Pairing a minibinder with a strand of a bacterial thioesterase

An exposed beta strand poses two chemical problems at once. Its backbone offers hydrogen bonds only to a partner that lines up closely with it, and that partner's side chains must also suit a mixture of polar and nonpolar neighbours. Here the strand belongs to a thioesterase from Hymenobacteraceae, and the partner is a 75-residue minibinder. All structures and effects on binding described below come from prediction, and none from an experiment.

The target sequence is: MKHQTTSPRPSVLESQTRIRFDHCDPFGHLNNSAFLNYFQNEREDQVEAAYGMDIHAFFRKTGRAWVVGQNQIVYLSPATVRELVTIQTAIIQITDTSMLVEHVMLDEKKEKLKAVLWTKFVYIDVRKNERAQHEPELMELFNEVAVKEEVPTVFEDRVRQLREKMKAAQLKTK

The starting binder is: SGEAERRRARVLELLRERKPGFTIDAYLERDPAGYLYFVVEAESNDTGDQWGFDFYVDDHPDVNEIVNVVQEALR

Co-folded model of the target and the binder:
Amino acid sequence: MKHQTTSPRPSVLESQTRIRFDHCDPFGHLNNSAFLNYFQNEREDQVEAAYGMDIHAFFRKTGRAWVVGQNQIVYLSPATVRELVTIQTAIIQITDTSMLVEHVMLDEKKEKLKAVLWTKFVYIDVRKNERAQHEPELMELFNEVAVKEEVPTVFEDRVRQLREKMKAAQLKTK
Amino acid sequence: SGEAERRRARVLELLRERKPGFTIDAYLERDPAGYLYFVVEAESNDTGDQWGFDFYVDDHPDVNEIVNVVQEALR
């Protein structure tokens, strides 16, 4: 079947960032408490670059923001001082008032899984301090770019799936 | 703070009972904007893998919801 459009915008966004000295413990490992900030900062930059969405400008214009309702994270291997890491992010679930975003930290060559984070964001009218519904234009964007494949609904099942995919990929490249 | 602290204590009690293969702690935190959330930390006694969970109090009124999410993730 032929598609009549150009390639769609990517569902999985990716960027690289360097682990800073002042975010690490005396052994040169990224503090567990710092992973969330790396994930959040990279996701914001990725979304602006790929989708044209500057969430801070959006908030200034509309008074609407996505705030954290829940995090689930697992730390699987250390990230080290000055290491260049790869961060991949994607929307894996959407409702009219929320979204679930998966973040994955990998080494530079995407051969080692370092951490996985699921963040549930709730869409809020900050001025009224109330839950809000995503506008039709937002829902159109989110439905376009959310991951289409079925992702396990339980975090550990997804973490196990990701570990298995990494192991299989390593065997192919050897 | 008393209500949230009672919920934190109950979450911790239930998780320690149901997941003896993990070392579990729970506590309350505030984010920079002043919103209160529960933190649950778990370490697998078998593998040493470390798990973290944050639940914002305003979005999570039910102790059983929190416990179910964590225990499903710590299979």

The binder's third strand runs alongside the target from Gly69 to Tyr75. Each variant is made from and compared with the parent, the best design so far.

The first variant combines Y35S and W51R. Binder Tyr35 only grazes target Asn129, while Trp51 lies against target Val74, Phe155, Glu156 and Val159. Predicted affinity falls sharply, and no reliable complex emerges. A charge in this mostly nonpolar patch is a likely cause, although losing the Tyr35 ring may also matter.

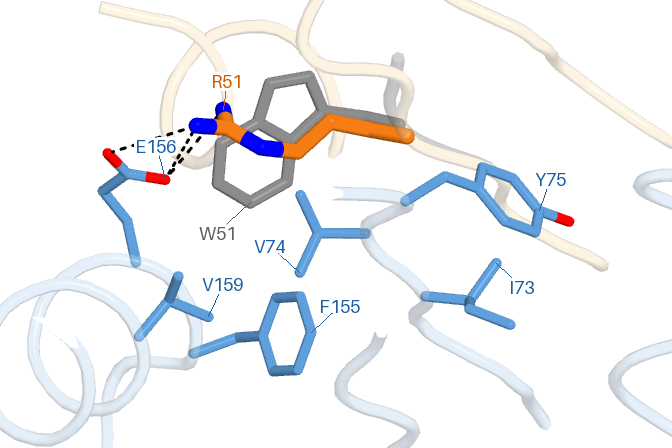
W51R near target Val74, Phe155, Glu156 and Val159, with the old side chain gray, the new one orange and target residues blue. Only one of the repeated predictions is pictured each time, with dashes for its possible hydrogen bonds; the text goes by what most predictions agree on, which may be fewer bonds.

D49E and D59L alter two acids. Binder Asp49 forms a salt bridge with target Arg163, and Asp59 touches target Gly69 while pairing with Lys120 and Arg131. The variant ranks higher and becomes the parent. Glu49 keeps its bridge, and Leu59 now rests on target Val122. A nonpolar contact may be worth more here than ion pairs that compete with water, but neither change is tested alone.

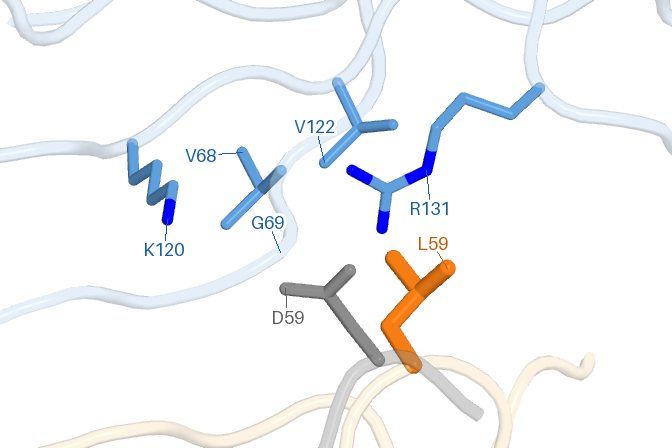
D59L with target Gly69, Lys120, Val122 and Arg131.

Next come G52R and A73K. Binder Gly52 makes a backbone hydrogen bond to target Ile73, and Ala73, on the binder's second helix, touches target Phe155. The predicted loss is large, and the binder can no longer be placed with confidence. Long, charged side chains may crowd one or both sites.

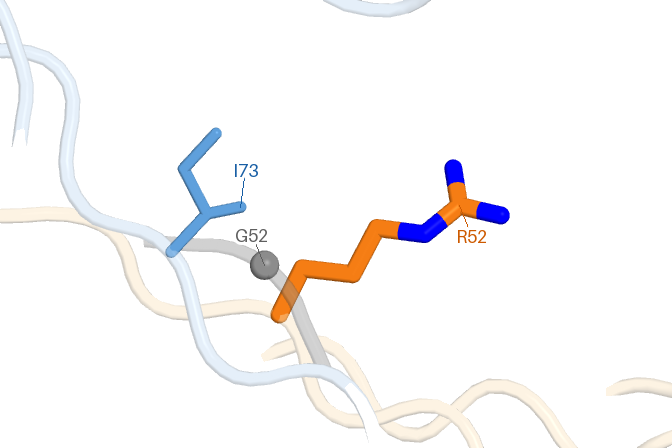
G52R beside target Ile73.

Q50Y is paired with R75E. Binder Gln50 hydrogen bonds to target Asn32 and, through its backbone, to target Tyr75, while binder Arg75 sits near the like charge of target Arg160. The variant ranks far lower. Tyr50 lies against target Tyr75 but loses the Asn32 bond, and Glu75 merely brushes target Glu156. The lost bond may outweigh any relief from repulsion, though Glu75 could itself be harmful.

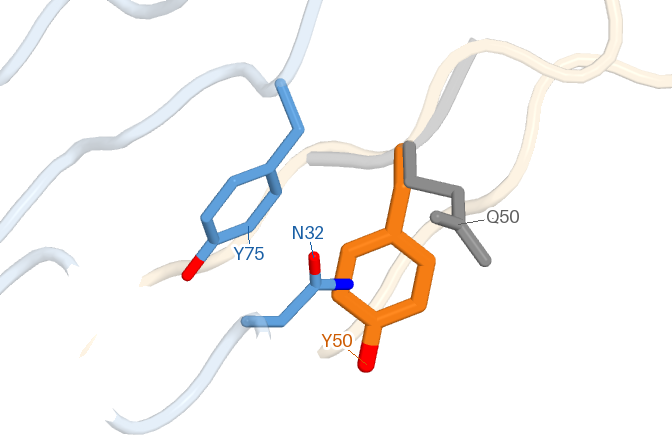
Q50Y with target Asn32 and Tyr75.

W51Y shrinks the binder ring that touches target Val74, Phe155 and Glu156 in this parent. Predicted affinity is about the same, so the parent stays. Tyr51 retains only Val74, suggesting that tryptophan's wider reach adds little.

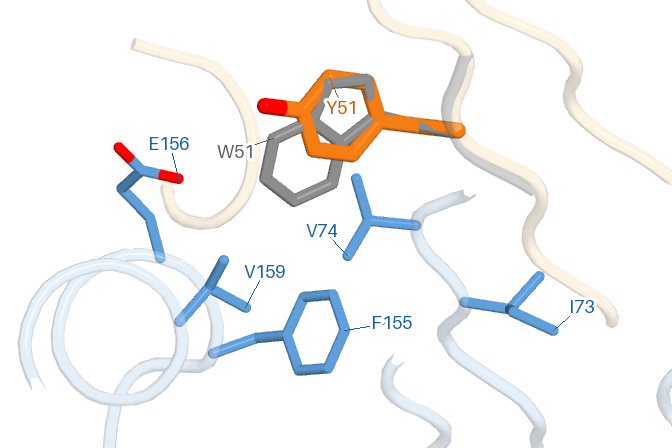
W51Y near target Val74, Phe155 and Glu156.

Q50E and D54E change the binder's partner for target Asn32 and an aspartate that lies against target Asn71, bonding to it through backbone and side chain. The ranking hardly moves, and neither change is kept. Both glutamates preserve these interactions, which probably explains the tolerance.

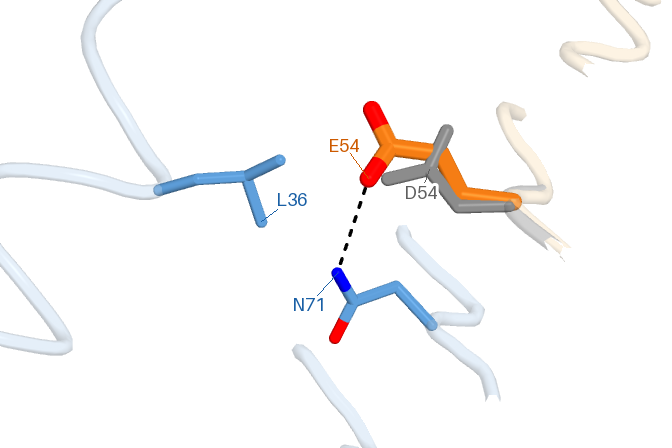
D54E with target Leu36 and Asn71.

F53Q replaces a binder ring that rests against target Gln72. This change is predicted to impair binding severely, leaving no dependable bound structure. Although its target neighbour is polar, Phe53 seems to supply a nonpolar surface that glutamine cannot, and it may also support the binder's own fold.

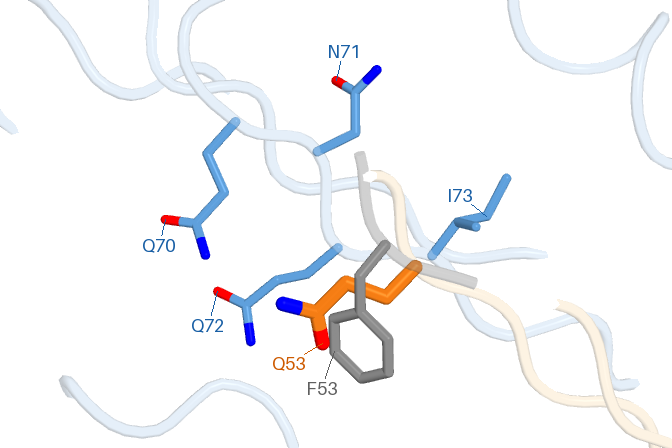
F53Q beside target Gln70, Asn71, Gln72 and Ile73.

F38I and E49I involve binder Phe38, which has no consistent target contact, and Glu49, which pairs with target Arg163. Predicted affinity rises, and both changes enter the parent. Ile49 settles against target Leu76, while Ile38 still makes no lasting contact. Trading an ion pair for nonpolar packing is again a plausible reason, but an effect of Ile38 within the binder cannot be excluded.

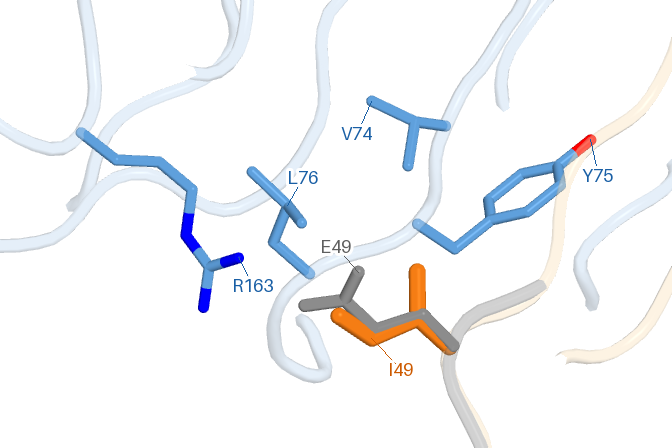
E49I with target Leu76 and Arg163.

Q50F and W51F put phenylalanines side by side. Binder Gln50 bonds to target Asn32, and Trp51 here covers target Val74, Phe155, Glu156 and Val159. The pair is expected to hurt. Phe50 gains packing with target Tyr75 but gives up Asn32, and Phe51 reaches only Val74. Since tyrosine at 51 loses similar contacts harmlessly, suspicion falls mainly on position 50.

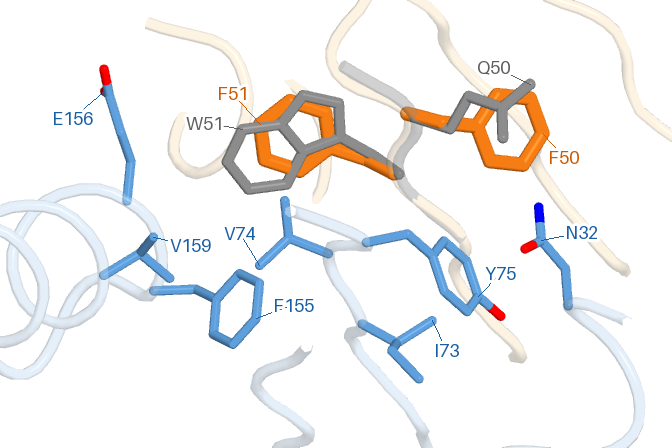
Q50F and W51F with target Asn32, Val74, Tyr75 and Phe155.

Y56L removes a binder ring that lies over target Val68 and Gly69, at a position whose backbone bonds to Gly69. The result is a predicted gain, and this variant becomes the parent. Leu56 keeps the Gly69 contacts, binder Tyr35 now meets target Val67, and binder Tyr37 touches Val68 and bonds to its backbone. The smaller side chain apparently lets the binder's second strand approach. That seems to outweigh losses elsewhere: Trp51 leaves target Phe155 and Glu156, and binder His60 loses a hydrogen bond to Gly69.

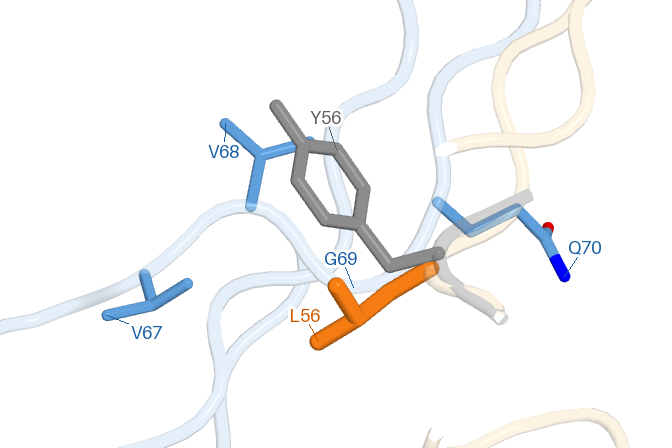
Y56L beside target Val67, Val68 and Gly69.

W51M and L59M replace the binder residues touching target Val74 and Val122, respectively. Predicted binding is essentially unchanged, and the parent stands. The methionines keep both contacts, and Met51 also reaches target Phe155. Flexible nonpolar chains appear adequate at both sites.

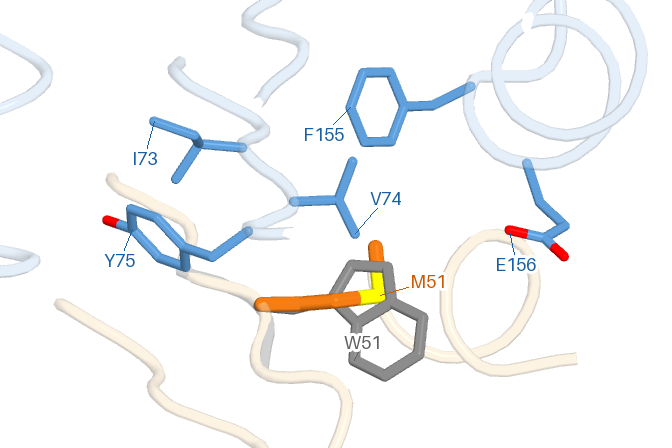
W51M near target Val74 and Phe155.

W51I comes with V69H. Binder Trp51 touches target Val74, and Val69, on the binder's second helix, touches target Gln72. This variant ranks lower. Ile51 still meets Val74, and His69 hydrogen bonds to Gln72. That bond may be a poor substitute for valine's packing, or branched isoleucine may fit less well.

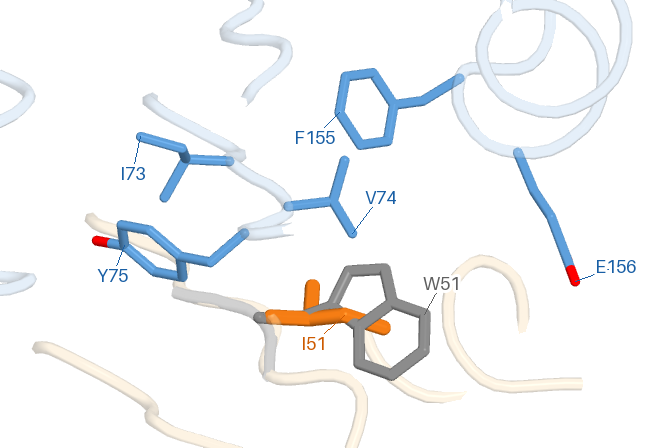
W51I near target Ile73, Val74 and Tyr75.

Q50M and A73L alter the binder's contacts with target Asn32 and Phe155, respectively. Predicted affinity falls. Met50 lies against target Tyr75 without bonding to Asn32, and Leu73 still touches Phe155, but binder Val69 loses target Gln72. Both the missing bond and a helix displaced by extra bulk are possible causes.

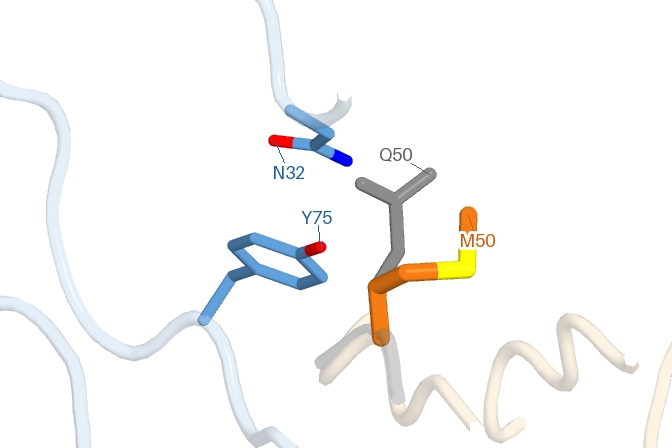
Q50M with target Asn32 and Tyr75.

L56N and H60Y change binder Leu56, which sits against target Gly69, and His60, which now only skims target Gly69 and Gln70. The variant ranks level with the parent and is set aside. Asn56 keeps the Gly69 contacts, while Tyr60 rests on both residues and bonds to Gln70. Either the added contacts are worth little or the two changes offset each other.

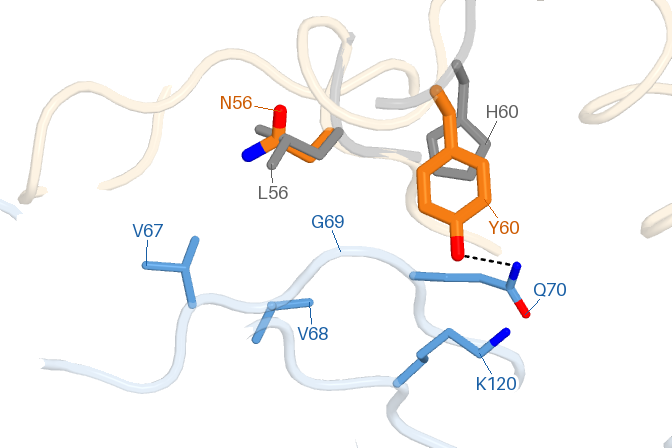
L56N and H60Y with target Val68, Gly69 and Gln70.

G52N adds a side chain where the binder's backbone pairs with target Ile73. The predicted effect is neutral, so glycine stays. Asn52 preserves the pairing and touches target Tyr75. Glycine is therefore not essential, and any earlier trouble from arginine probably reflects its length or charge.

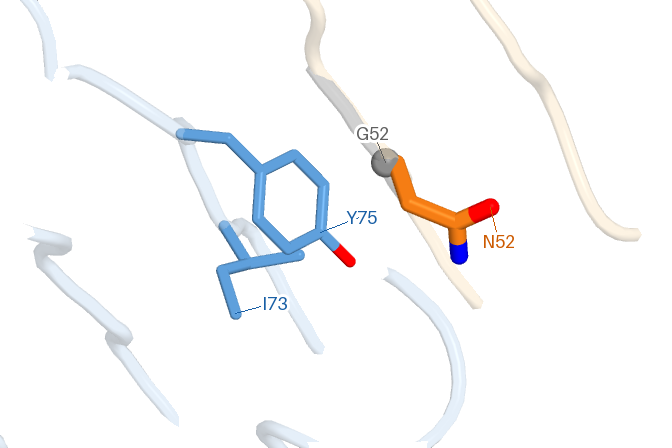
G52N with target Ile73 and Tyr75.

Q50E now appears alone, at the binder residue bonded to target Asn32 and Tyr75. Predicted affinity holds steady, and the parent is retained. Glu50 keeps both bonds, supporting the idea that a hydrogen bond to Asn32 matters more than whether the side chain is neutral or acidic.

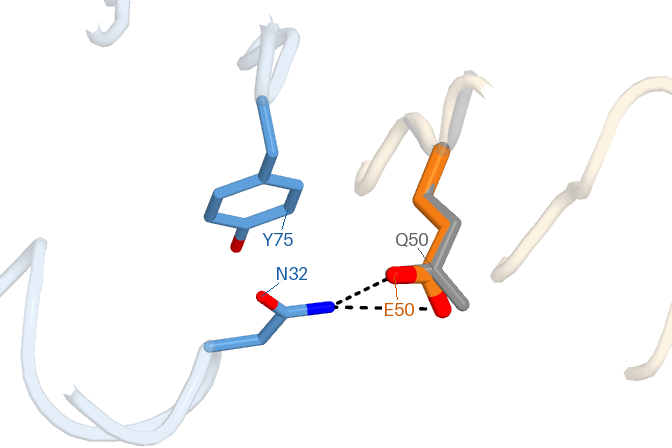
Q50E with target Asn32 and Tyr75.

I49H and L56R replace the binder's nonpolar contacts with target Leu76 and Gly69. Together they are expected to hurt greatly. His49 still touches Leu76, but Arg56 keeps only its backbone bond, and binder Tyr35 and Tyr37 lose their packing against target Val67 and Val68. Arginine may push the second strand away, although the more polar histidine could share the blame.

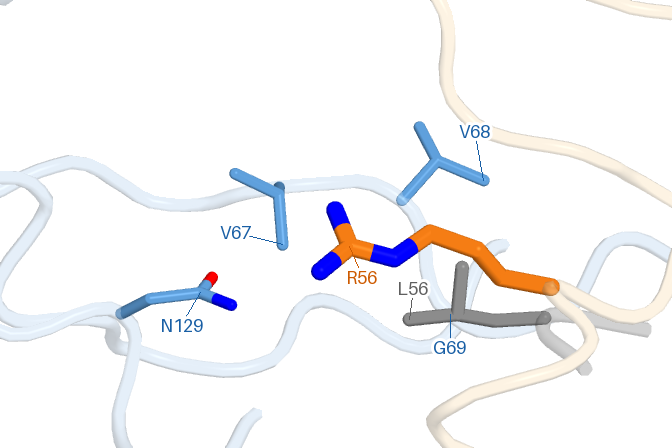
L56R near target Val67, Val68, Gly69 and Asn129.

A73K and R75Y change binder Ala73, against target Phe155, and Arg75, near target Arg160. The outcome is a predicted loss. Lys73 still touches Phe155 and the new tyrosine meets target Glu156, but binder Val69 parts from target Gln72. The same contact disappears in the variant with Leu73, hinting that bulk here shifts the helix.

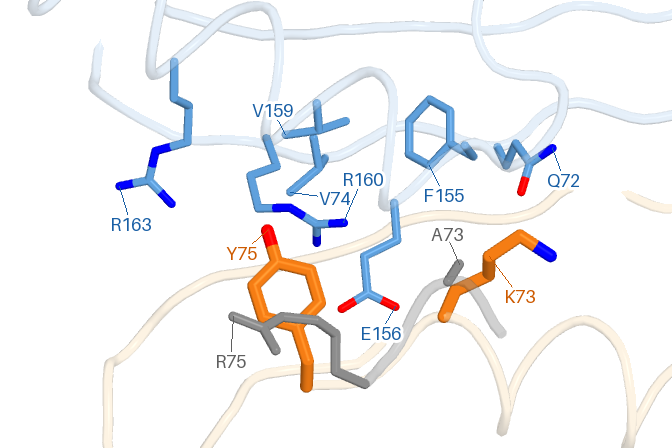
A73K and R75Y with target Gln72, Phe155, Glu156 and Arg160.

The best design overall is the parent established by Y56L. It carries F38I, D49I, Y56L and D59L relative to the start, ranks far higher, and has a confidently predicted interface.

Its sequence is: SGEAERRRARVLELLRERKPGFTIDAYLERDPAGYLYIVVEAESNDTGIQWGFDFLVDLHPDVNEIVNVVQEALR

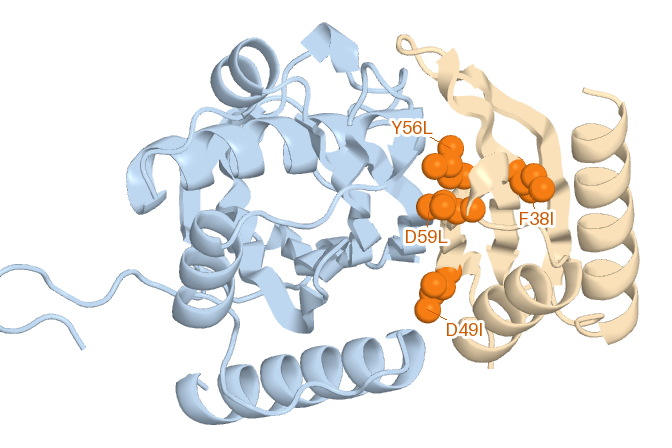
The whole final complex, with the target pale blue, the binder pale orange and side chains that differ from the start as orange spheres.

For this target, the predictions favor a binder strand whose backbone at positions 50, 52, 54 and 56 pairs with target Tyr75, Ile73, Asn71 and Gly69. At its ends they favor nonpolar residues over salt bridges, with Ile49 against target Leu76 and leucine or methionine at 59 against target Val122, although this evidence comes from paired changes. At 56, leucine is preferred to tyrosine, apparently because it leaves room for binder Tyr35 and Tyr37 to reach the target.

Along the strand, the predictions favor keeping Phe53 against target Gln72, glutamine or glutamate at 50 for target Asn32, and either acid at 54 for target Asn71. Position 51 can cover target Val74 with tryptophan, tyrosine or methionine, and 52 accepts glycine or asparagine. On the helix, Val69 and a small Ala73 are the safer choices. The clearest thing to avoid is glutamine at 53. With less certainty, since each comes with a second change, the predictions also disfavor arginine at 51, 52 or 56, bulk at 73, and side chains at 50 that give up the bond to target Asn32.